User: This is a nanobody designed against a nucleotidyltransferase from Phaeodactylibacter xiamenensis. How does it sit on the target?

Target: MQLKQQHIDIIQRYFSQQPVKRAYLFGSYAKAEADANSDVDILVDLEYKEGIGLLFIEMQLALEDLLKKKVDLVSTKALSKHIAPLIEKDKRLIYEK

Starting design: QVQLQESGGGLVQPGGSLRLSCAASGRTISDYHMSWFRQAPGKEREFVAVASLYGGRAFYADSVQGRFTVSRDDAKNTVYLQMNSLKPEDTAVYYCAILKYSGGGFNVKYWGQGTQVTVSS

The predicted pose of the binder on its target:
Amino acid sequence: MQLKQQHIDIIQRYFSQQPVKRAYLFGSYAKAEADANSDVDILVDLEYKEGIGLLFIEMQLALEDLLKKKVDLVSTKALSKHIAPLIEKDKRLIYEK
Amino acid sequence: QVQLQESGGGLVQPGGSLRLSCAASGRTISDYHMSWFRQAPGKEREFVAVASLYGGRAFYADSVQGRFTVSRDDAKNTVYLQMNSLKPEDTAVYYCAILKYSGGGFNVKYWGQGTQVTVSS
């Protein structure tokens, strides 16, 4: 199954208030292979600023509360060189500043 | 209507351990992210740890990562904070809290009463 448009709208509104330049859906929802128990996997390209670590936790928890689904939030800077190409193949842009 | 009661605080030497408990009443915690904050003298309350609603996930402030473990027992309506390798800078009143996202940020919906942890030689 794909992520519903209402959830995409929620993500976009939330990220518009955050230091996020771009966000991508990846994983099972991006590939339309998700089920009801699947994580929502989101890759974010962040604006740098001090204290971003705590804000990152807040963003993850906020998205879980808003979507009522488990969310894995990953920064583009945290991707390993071995995993990044696999995500690049399947990622789908859902937010751009 | 909702009450959060912390217990388990006390005086401990550096390097010691304490386990805090937070019993909730008036509402089940199963629908909420459950968190711990602390306030040292002369400082603002700061985030310590959160036991996420989903999947047994936990997140920690950098200052406690690797030393503290948060957990929840939804059947007992209780949240725990295991504090190991305690340092004097961990001295604070520790608060249990229920978090709710609203209005562009996280807000604490309910605060506990607090329990004092003192780490001193």
């Amino acid at each position: 199954m794909q992520l519903k448009q209402q959830h995409i709208d929620i993500i976009q509104r939330y990220f518009s208030q955050q230091p996020v330049k771009r966000a991508y859906l990846f994983g099972s929802y991006a590939k339309a292979e998700a089920d009801a128990n699947s994580d929502v996997d989101i890759l974010v390209d962040l604006e740098y600023k001090e204290g971003i670590g705590l804000l990152f936790i807040e963003m993850q928890l906020a998205l879980e509360d808003l979507l009522k689904k488990k969310v894995d939030l990953v920064s583009t800077k945290a991707l390993s060189k071995h995993i990044a190409p696999l995500i690049e193949k399947d990622k789908r842009l859902i937010y751009e500043k | 209507q909702v009450q959060l009661q912390e217990s388990g605080g006390g005086l401990v030497q550096p390097g010691g351990s304490l386990r805090l408990s937070c019993a909730a009443s008036g509402r089940t915690i199963s629908d909420y992210h459950m968190s711990w904050f602390r306030q040292a003298p002369g400082k603002e309350r700061e985030f310590v740890a959160v036991a996420s609603l989903y999947g047994g996930r936990a997140f920690y402030a950098d200052s406690v990562q690797g030393r503290f473990t948060v957990s929840r027992d939804d059947a007992k309506n209780t949240v725990y904070l295991q504090m190991n390798s305690l340092k004097p800078e961990d001295t604070a009143v520790y608060y249990c809290a229920i978090l709710k996202y609203s209005g562009g940020g996280f807000n604490v919906k309910y605060w506990g009463q607090g329990t004092q942890v003192t780490v001193s030689s």

Reply: The structures and outcomes here are all computed, so any verdict on binding is a prediction from a modeled interface. Numbering runs sequentially along each chain, without an antibody scheme.

The nanobody covers a target helix and the loop after it. Binder H33, V50, F59 and F106 surround target L61, while framework F47 touches target L54. Binder Y101 rests on target Y14, A62, D65 and L66. In CDR2, S52 and R57 engage target E64, and Y54 lies along the target's K68 to K70 loop.

User: What does R57->M do in CDR2?

Reply: It ranks worse, with no reliable pose. The arginine forms salt bridges with target E64 and D72 and a hydrogen bond to the V71 backbone. Methionine can supply neither, which probably outweighs relieving the repulsion from target K70. The starting design remains the template, the best so far, on which each round builds.

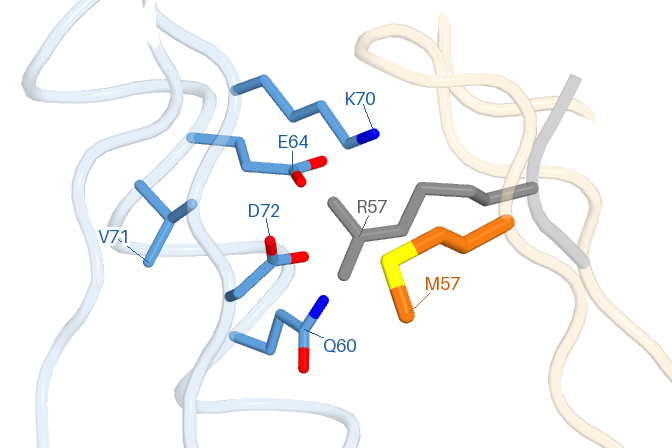
R57->M beside target E64, K70, V71 and D72, with the old side chain gray, the new one orange and target residues blue. These views use one predicted model apiece and draw its polar contacts as dashes; the discussion ignores those that don't recur across predictions.

User: And S52->G, in the same loop?

Reply: This is expected to hurt, and the placement is again uncertain. Glycine removes the hydroxyl that hydrogen-bonds to target E64 and may also loosen CDR2.

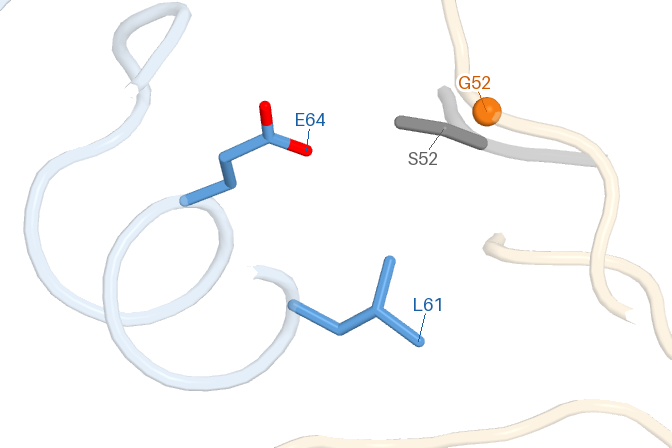
S52->G near target L61 and E64, with the variant laid onto the earlier pose.

User: What about F106->L in CDR3?

Reply: It comes out ahead in the prediction and becomes the template. Leucine keeps the contacts with target E58 and L61 but leaves A62, and binder S52 loses its hydrogen bond to E64. Lost contacts don't explain a gain, though a smaller side chain may fit the helix more easily.

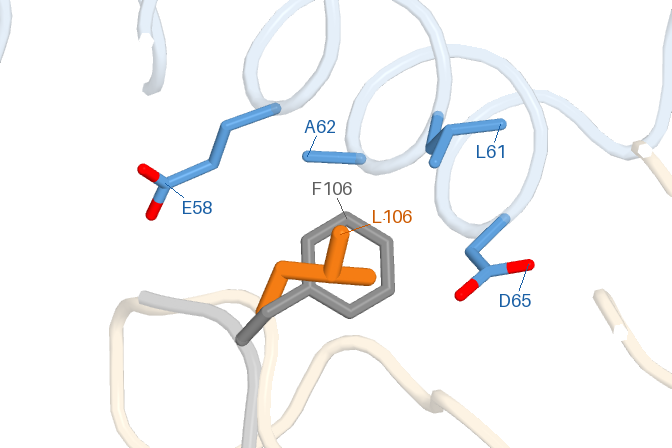
F106->L by target E58, L61, A62 and D65.

User: Suppose it shrinks further, with L106->S?

Reply: The ranking holds about level, so leucine stays. Serine makes no lasting contact with the target. Binder S52 regains its bond to target E64, while binder Y54 loses one to the K68 backbone. The packing at 106 appears dispensable.

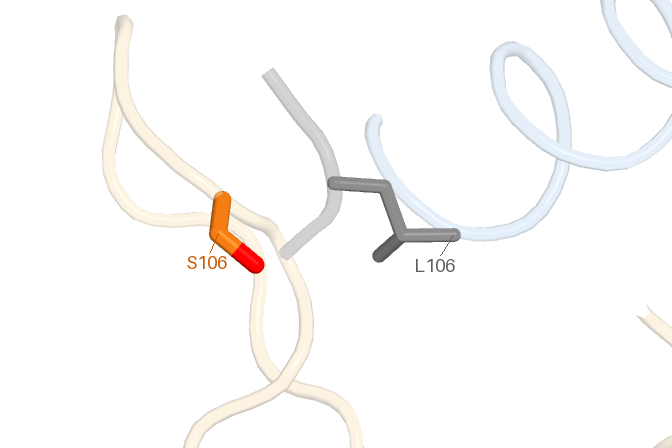
L106->S, with the old binder laid onto the new pose and no target residue close enough to draw.

User: How does V50->K/Y54->F fare in CDR2?

Reply: It is a far poorer predicted binder, with no dependable pose. Valine sits against target L61, where a charged lysine would plausibly be costly, and phenylalanine lacks tyrosine's hydrogen-bonding hydroxyl. This round can't separate the two effects.

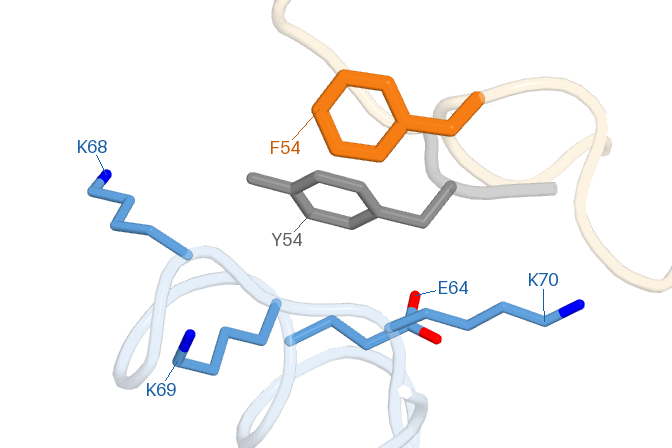
Y54->F by target E64, K68, K69 and K70, with the variant laid onto the earlier pose.

User: And S52->R/Y54->F?

Reply: This pair ranks better, and both mutations enter the template. Serine only grazes target L61 and E64, whereas arginine forms a salt bridge with E64 and a hydrogen bond to the V71 backbone. Binder F54 still lies on target E64 and K68 to K70, without the bond to K68. Binder R57 lets go of target K70 and D72, and F47 leaves target L54.

R52 seems to take over some of R57's role, though neither mutation is tested alone. The result also casts suspicion on V50->K in the previous round.

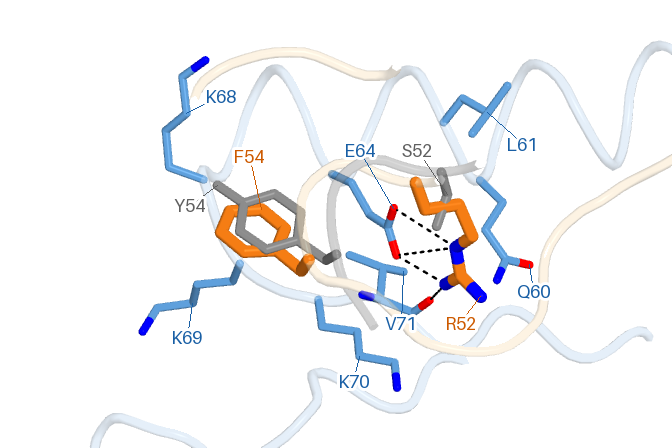
S52->R/Y54->F among target Q60, L61, E64, K68 to K70 and V71.

User: What happens with F54->W?

Reply: It falls far behind in the prediction. Tryptophan still touches target K68 to K70 but loses E64. The larger ring may not settle between helix and loop as phenylalanine does.

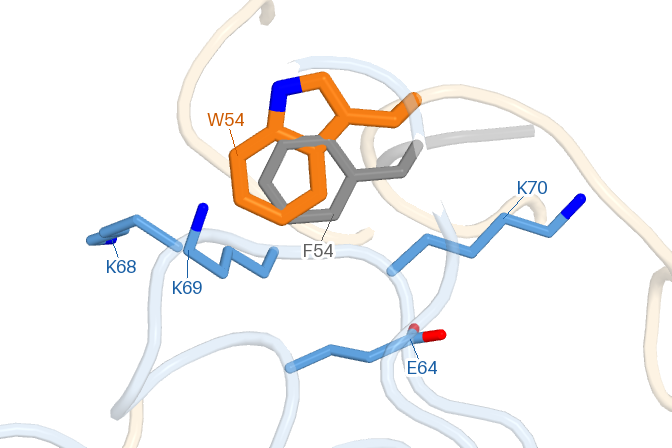
F54->W against target E64, K68, K69 and K70.

User: What about R52->Y?

Reply: Tyrosine ranks worse. It leans on target Q60 and L61, giving up the E64 salt bridge and the V71 hydrogen bond. Binder R57 picks up E64, at the price of nearing positive K70, and binder D31 gains a backbone bond to target K68. Binder F59 and L106 each lose a contact. Packing seems an inadequate substitute for arginine's charge here.

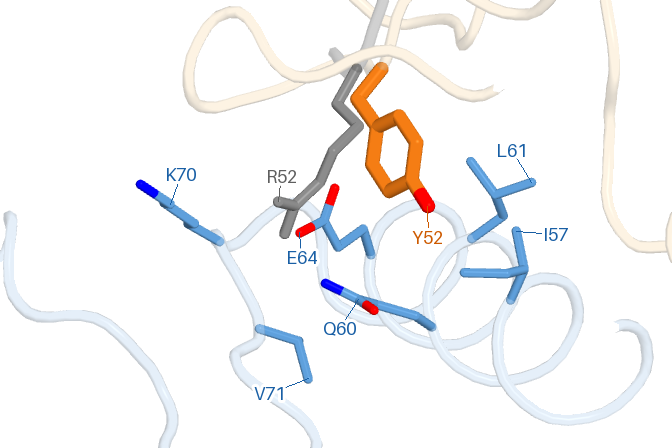
R52->Y near target I57, Q60, L61, E64, K70 and V71.

User: How about D31->L/Y101->I, in CDR1 and CDR3?

Reply: Together they are expected to hurt badly, and no convincing pose emerges. Binder D31 only brushes target D65 and K68, while Y101 covers Y14, A62, D65 and L66 and makes a backbone hydrogen bond to D65. Losing that broad ring is the likelier cause, but the pair leaves this unproven.

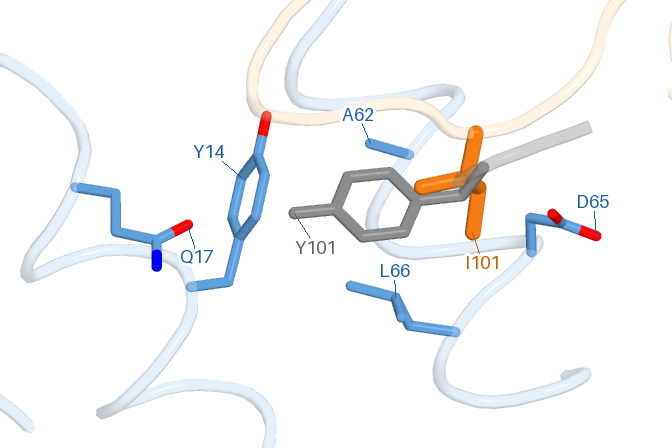
Y101->I by target Y14, Q17, A62, D65 and L66.

User: What does H33->R do in CDR1?

Reply: It ranks far worse, without a trustworthy pose. Histidine nestles against target L61 and E64 and hydrogen-bonds to the L61 backbone. Despite the acids nearby, arginine is probably too long for that spot.

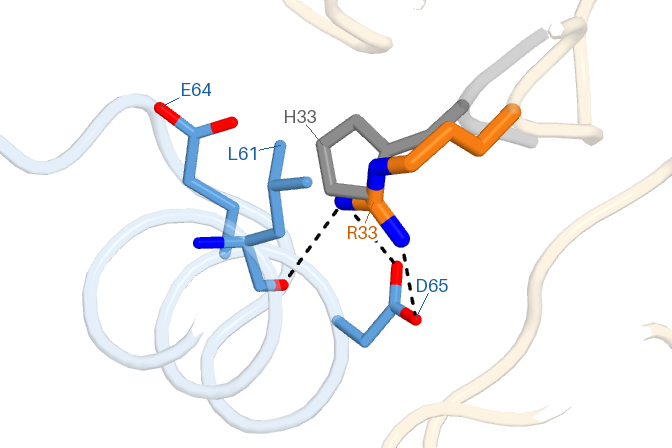
H33->R near target L61, E64 and D65.

User: And G56->Y in CDR2?

Reply: The result is a much poorer predicted binder. Glycine just skims target K70, and tyrosine finds no stable contact. Binder D31 gains a backbone bond to target K68, and L106 loses target E58. These shifts hardly explain so large a drop, but the turn may need glycine's backbone freedom.

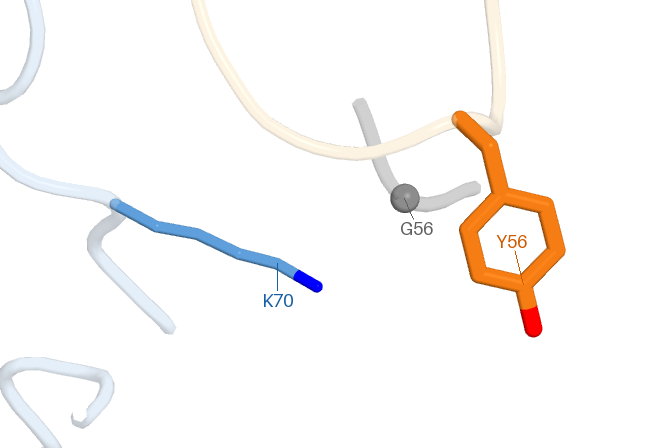
G56->Y near target K70.

User: What about F59->V, also in CDR2?

Reply: It comes out behind in the prediction. Phenylalanine spans target I57, Q60 and L61, while valine reaches only I57. Binder V50 and L106 also lose packing, and R52 trades its bond to target V71 for contact with L61. Although D31 gains a backbone bond to target K68, the shorter side chain seems to leave the helix less well held.

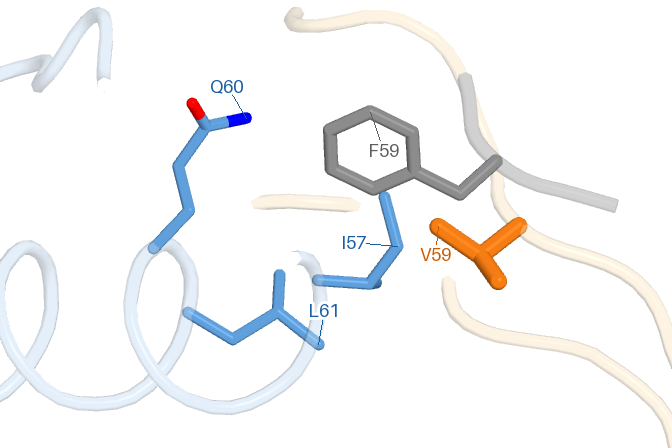
F59->V by target I57, Q60 and L61.

User: And L53->R, in that loop?

Reply: This one is expected to help, and it joins the template. Leucine scarcely meets target E64, but arginine forms a salt bridge with D65, which probably drives the gain. Binder H33 adds a hydrogen bond to D65, F47 returns to target L54, and R52 touches L61 as F59 leaves it. Binder K100 also no longer sits near the like charge of target K68.

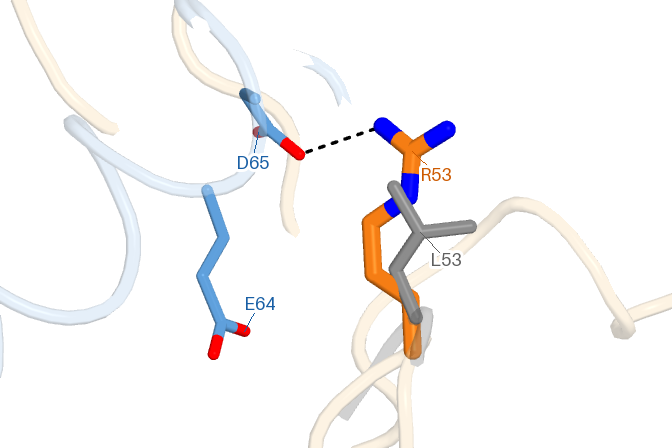
L53->R beside target E64 and D65.

User: How does H33->W do on this template?

Reply: It ranks far worse and cannot be placed reliably. Histidine now hydrogen-bonds to both target D65 and the L61 backbone. Tryptophan is likely too bulky to reproduce that arrangement.

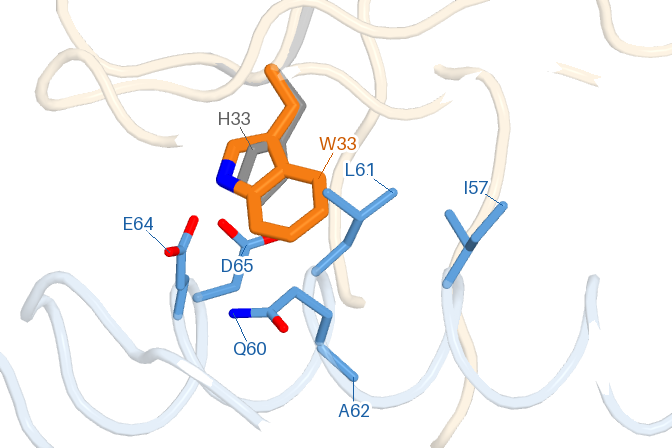
H33->W near target I57, Q60, L61, A62, E64 and D65, with the variant laid onto the earlier pose.

User: And H33->R, now that R53 is present?

Reply: Again it lands far behind in the prediction, with no settled pose. Failure on two templates suggests that histidine's compact fit against target L61, E64 and D65 matters more than added charge.

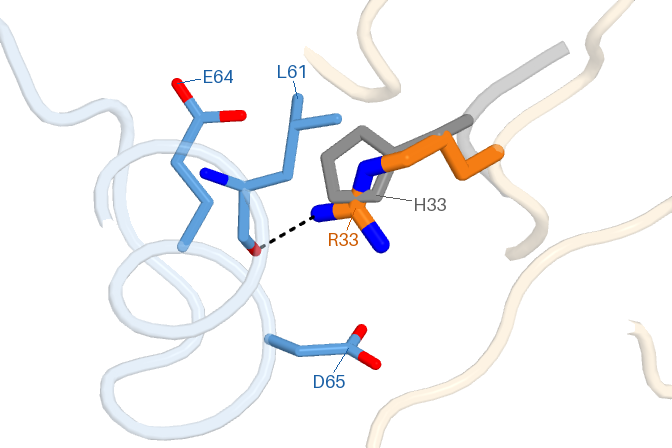
H33->R beside target L61, E64 and D65.

User: What if the mutations are H33->R/R52->G?

Reply: That combination is a far poorer predicted binder, and its pose is uncertain. Besides replacing the histidine, it removes an arginine that now pairs with target E64 and D72, bonds to the V71 backbone and lies on Q60 and L61. Any room freed by glycine brings no rescue. Since H33->R alone is already damaging, glycine's share is unknown.

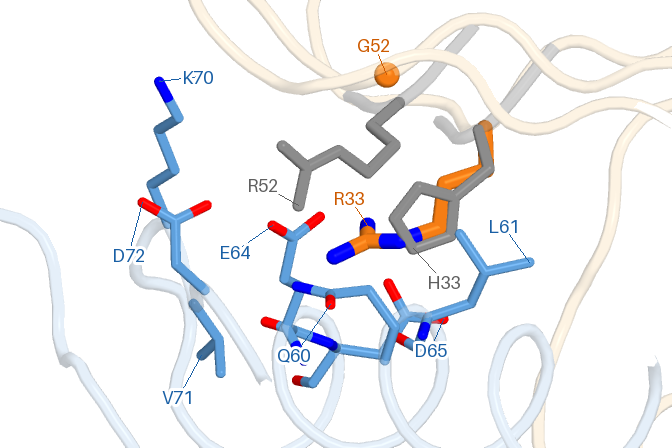
H33->R/R52->G near target L61, E64, D65, V71 and D72, with the variant laid onto the earlier pose.

User: What about V50->L?

Reply: It is expected to hurt greatly, leaving no credible pose. Valine touches target L61, and leucine is similarly hydrophobic but longer. Taken with the earlier lysine pair, this suggests there is little spare room.

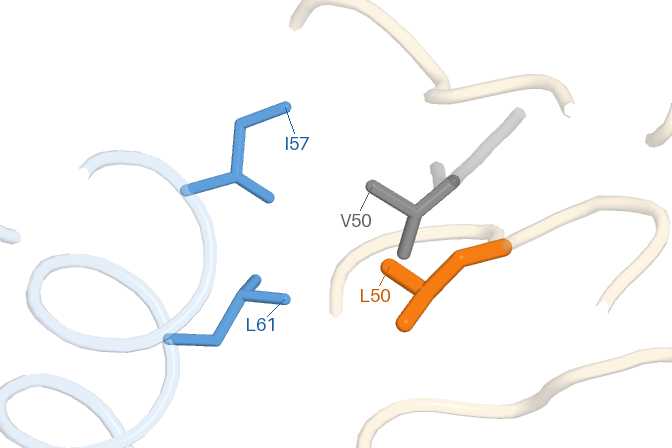
V50->L by target I57 and L61.

User: And G105->E in CDR3?

Reply: The prediction is essentially unchanged, and the template keeps glycine. Neither residue holds a contact with the target, so the added charge apparently has no partner.

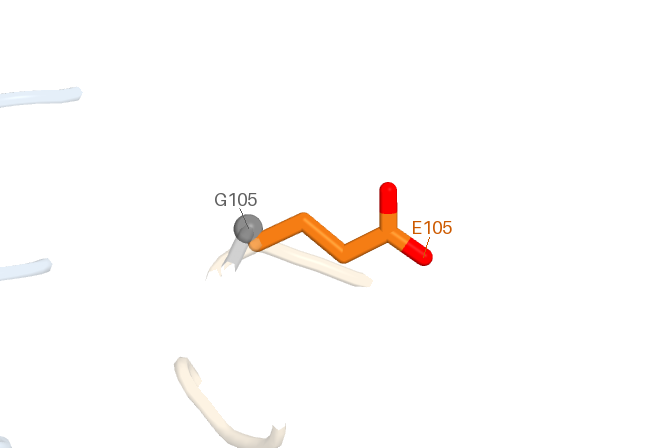
G105->E, with no target residue close enough to draw.

User: Which design is best overall, and what does this target want?

Reply: The best carries S52->R/L53->R/Y54->F/F106->L. It ranks far better than the start, with moderate confidence in its predicted interface.

Final design: QVQLQESGGGLVQPGGSLRLSCAASGRTISDYHMSWFRQAPGKEREFVAVARRFGGRAFYADSVQGRFTVSRDDAKNTVYLQMNSLKPEDTAVYYCAILKYSGGGLNVKYWGQGTQVTVSS

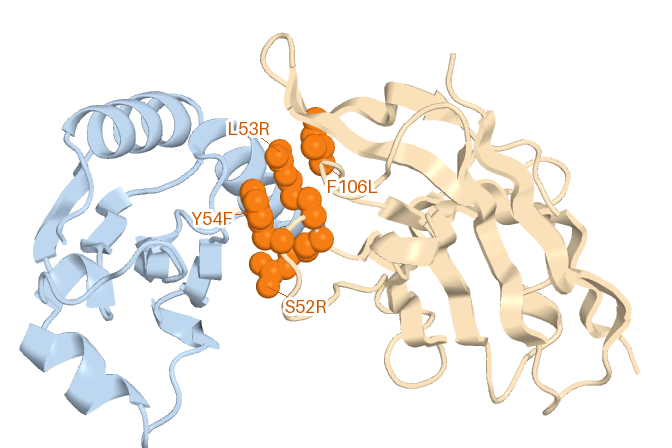
The whole final complex, with the target pale blue, the binder pale orange and side chains that differ from the start as orange spheres.

The predictions favor a close fit around target L61, bordered by positive charges that reach the target's acids. On the binder, that means compact H33 for hydrogen bonds to the L61 backbone and D65, small V50 against L61, R52 toward E64 and D72, and R53 toward D65.

They also favor aromatic rings spread over the surface: binder F54 along the target's K68 to K70 loop, F59 on target I57 and Q60, and probably Y101 over target Y14, A62 and L66. Position 106 does as well with serine as with leucine, which beats phenylalanine, and 105 tolerates glutamate.

The changes to avoid are larger side chains at binder 33, 50 and 54, a ring in place of G56, a shorter residue at 59, and removing an arginine that pairs with the target's acids.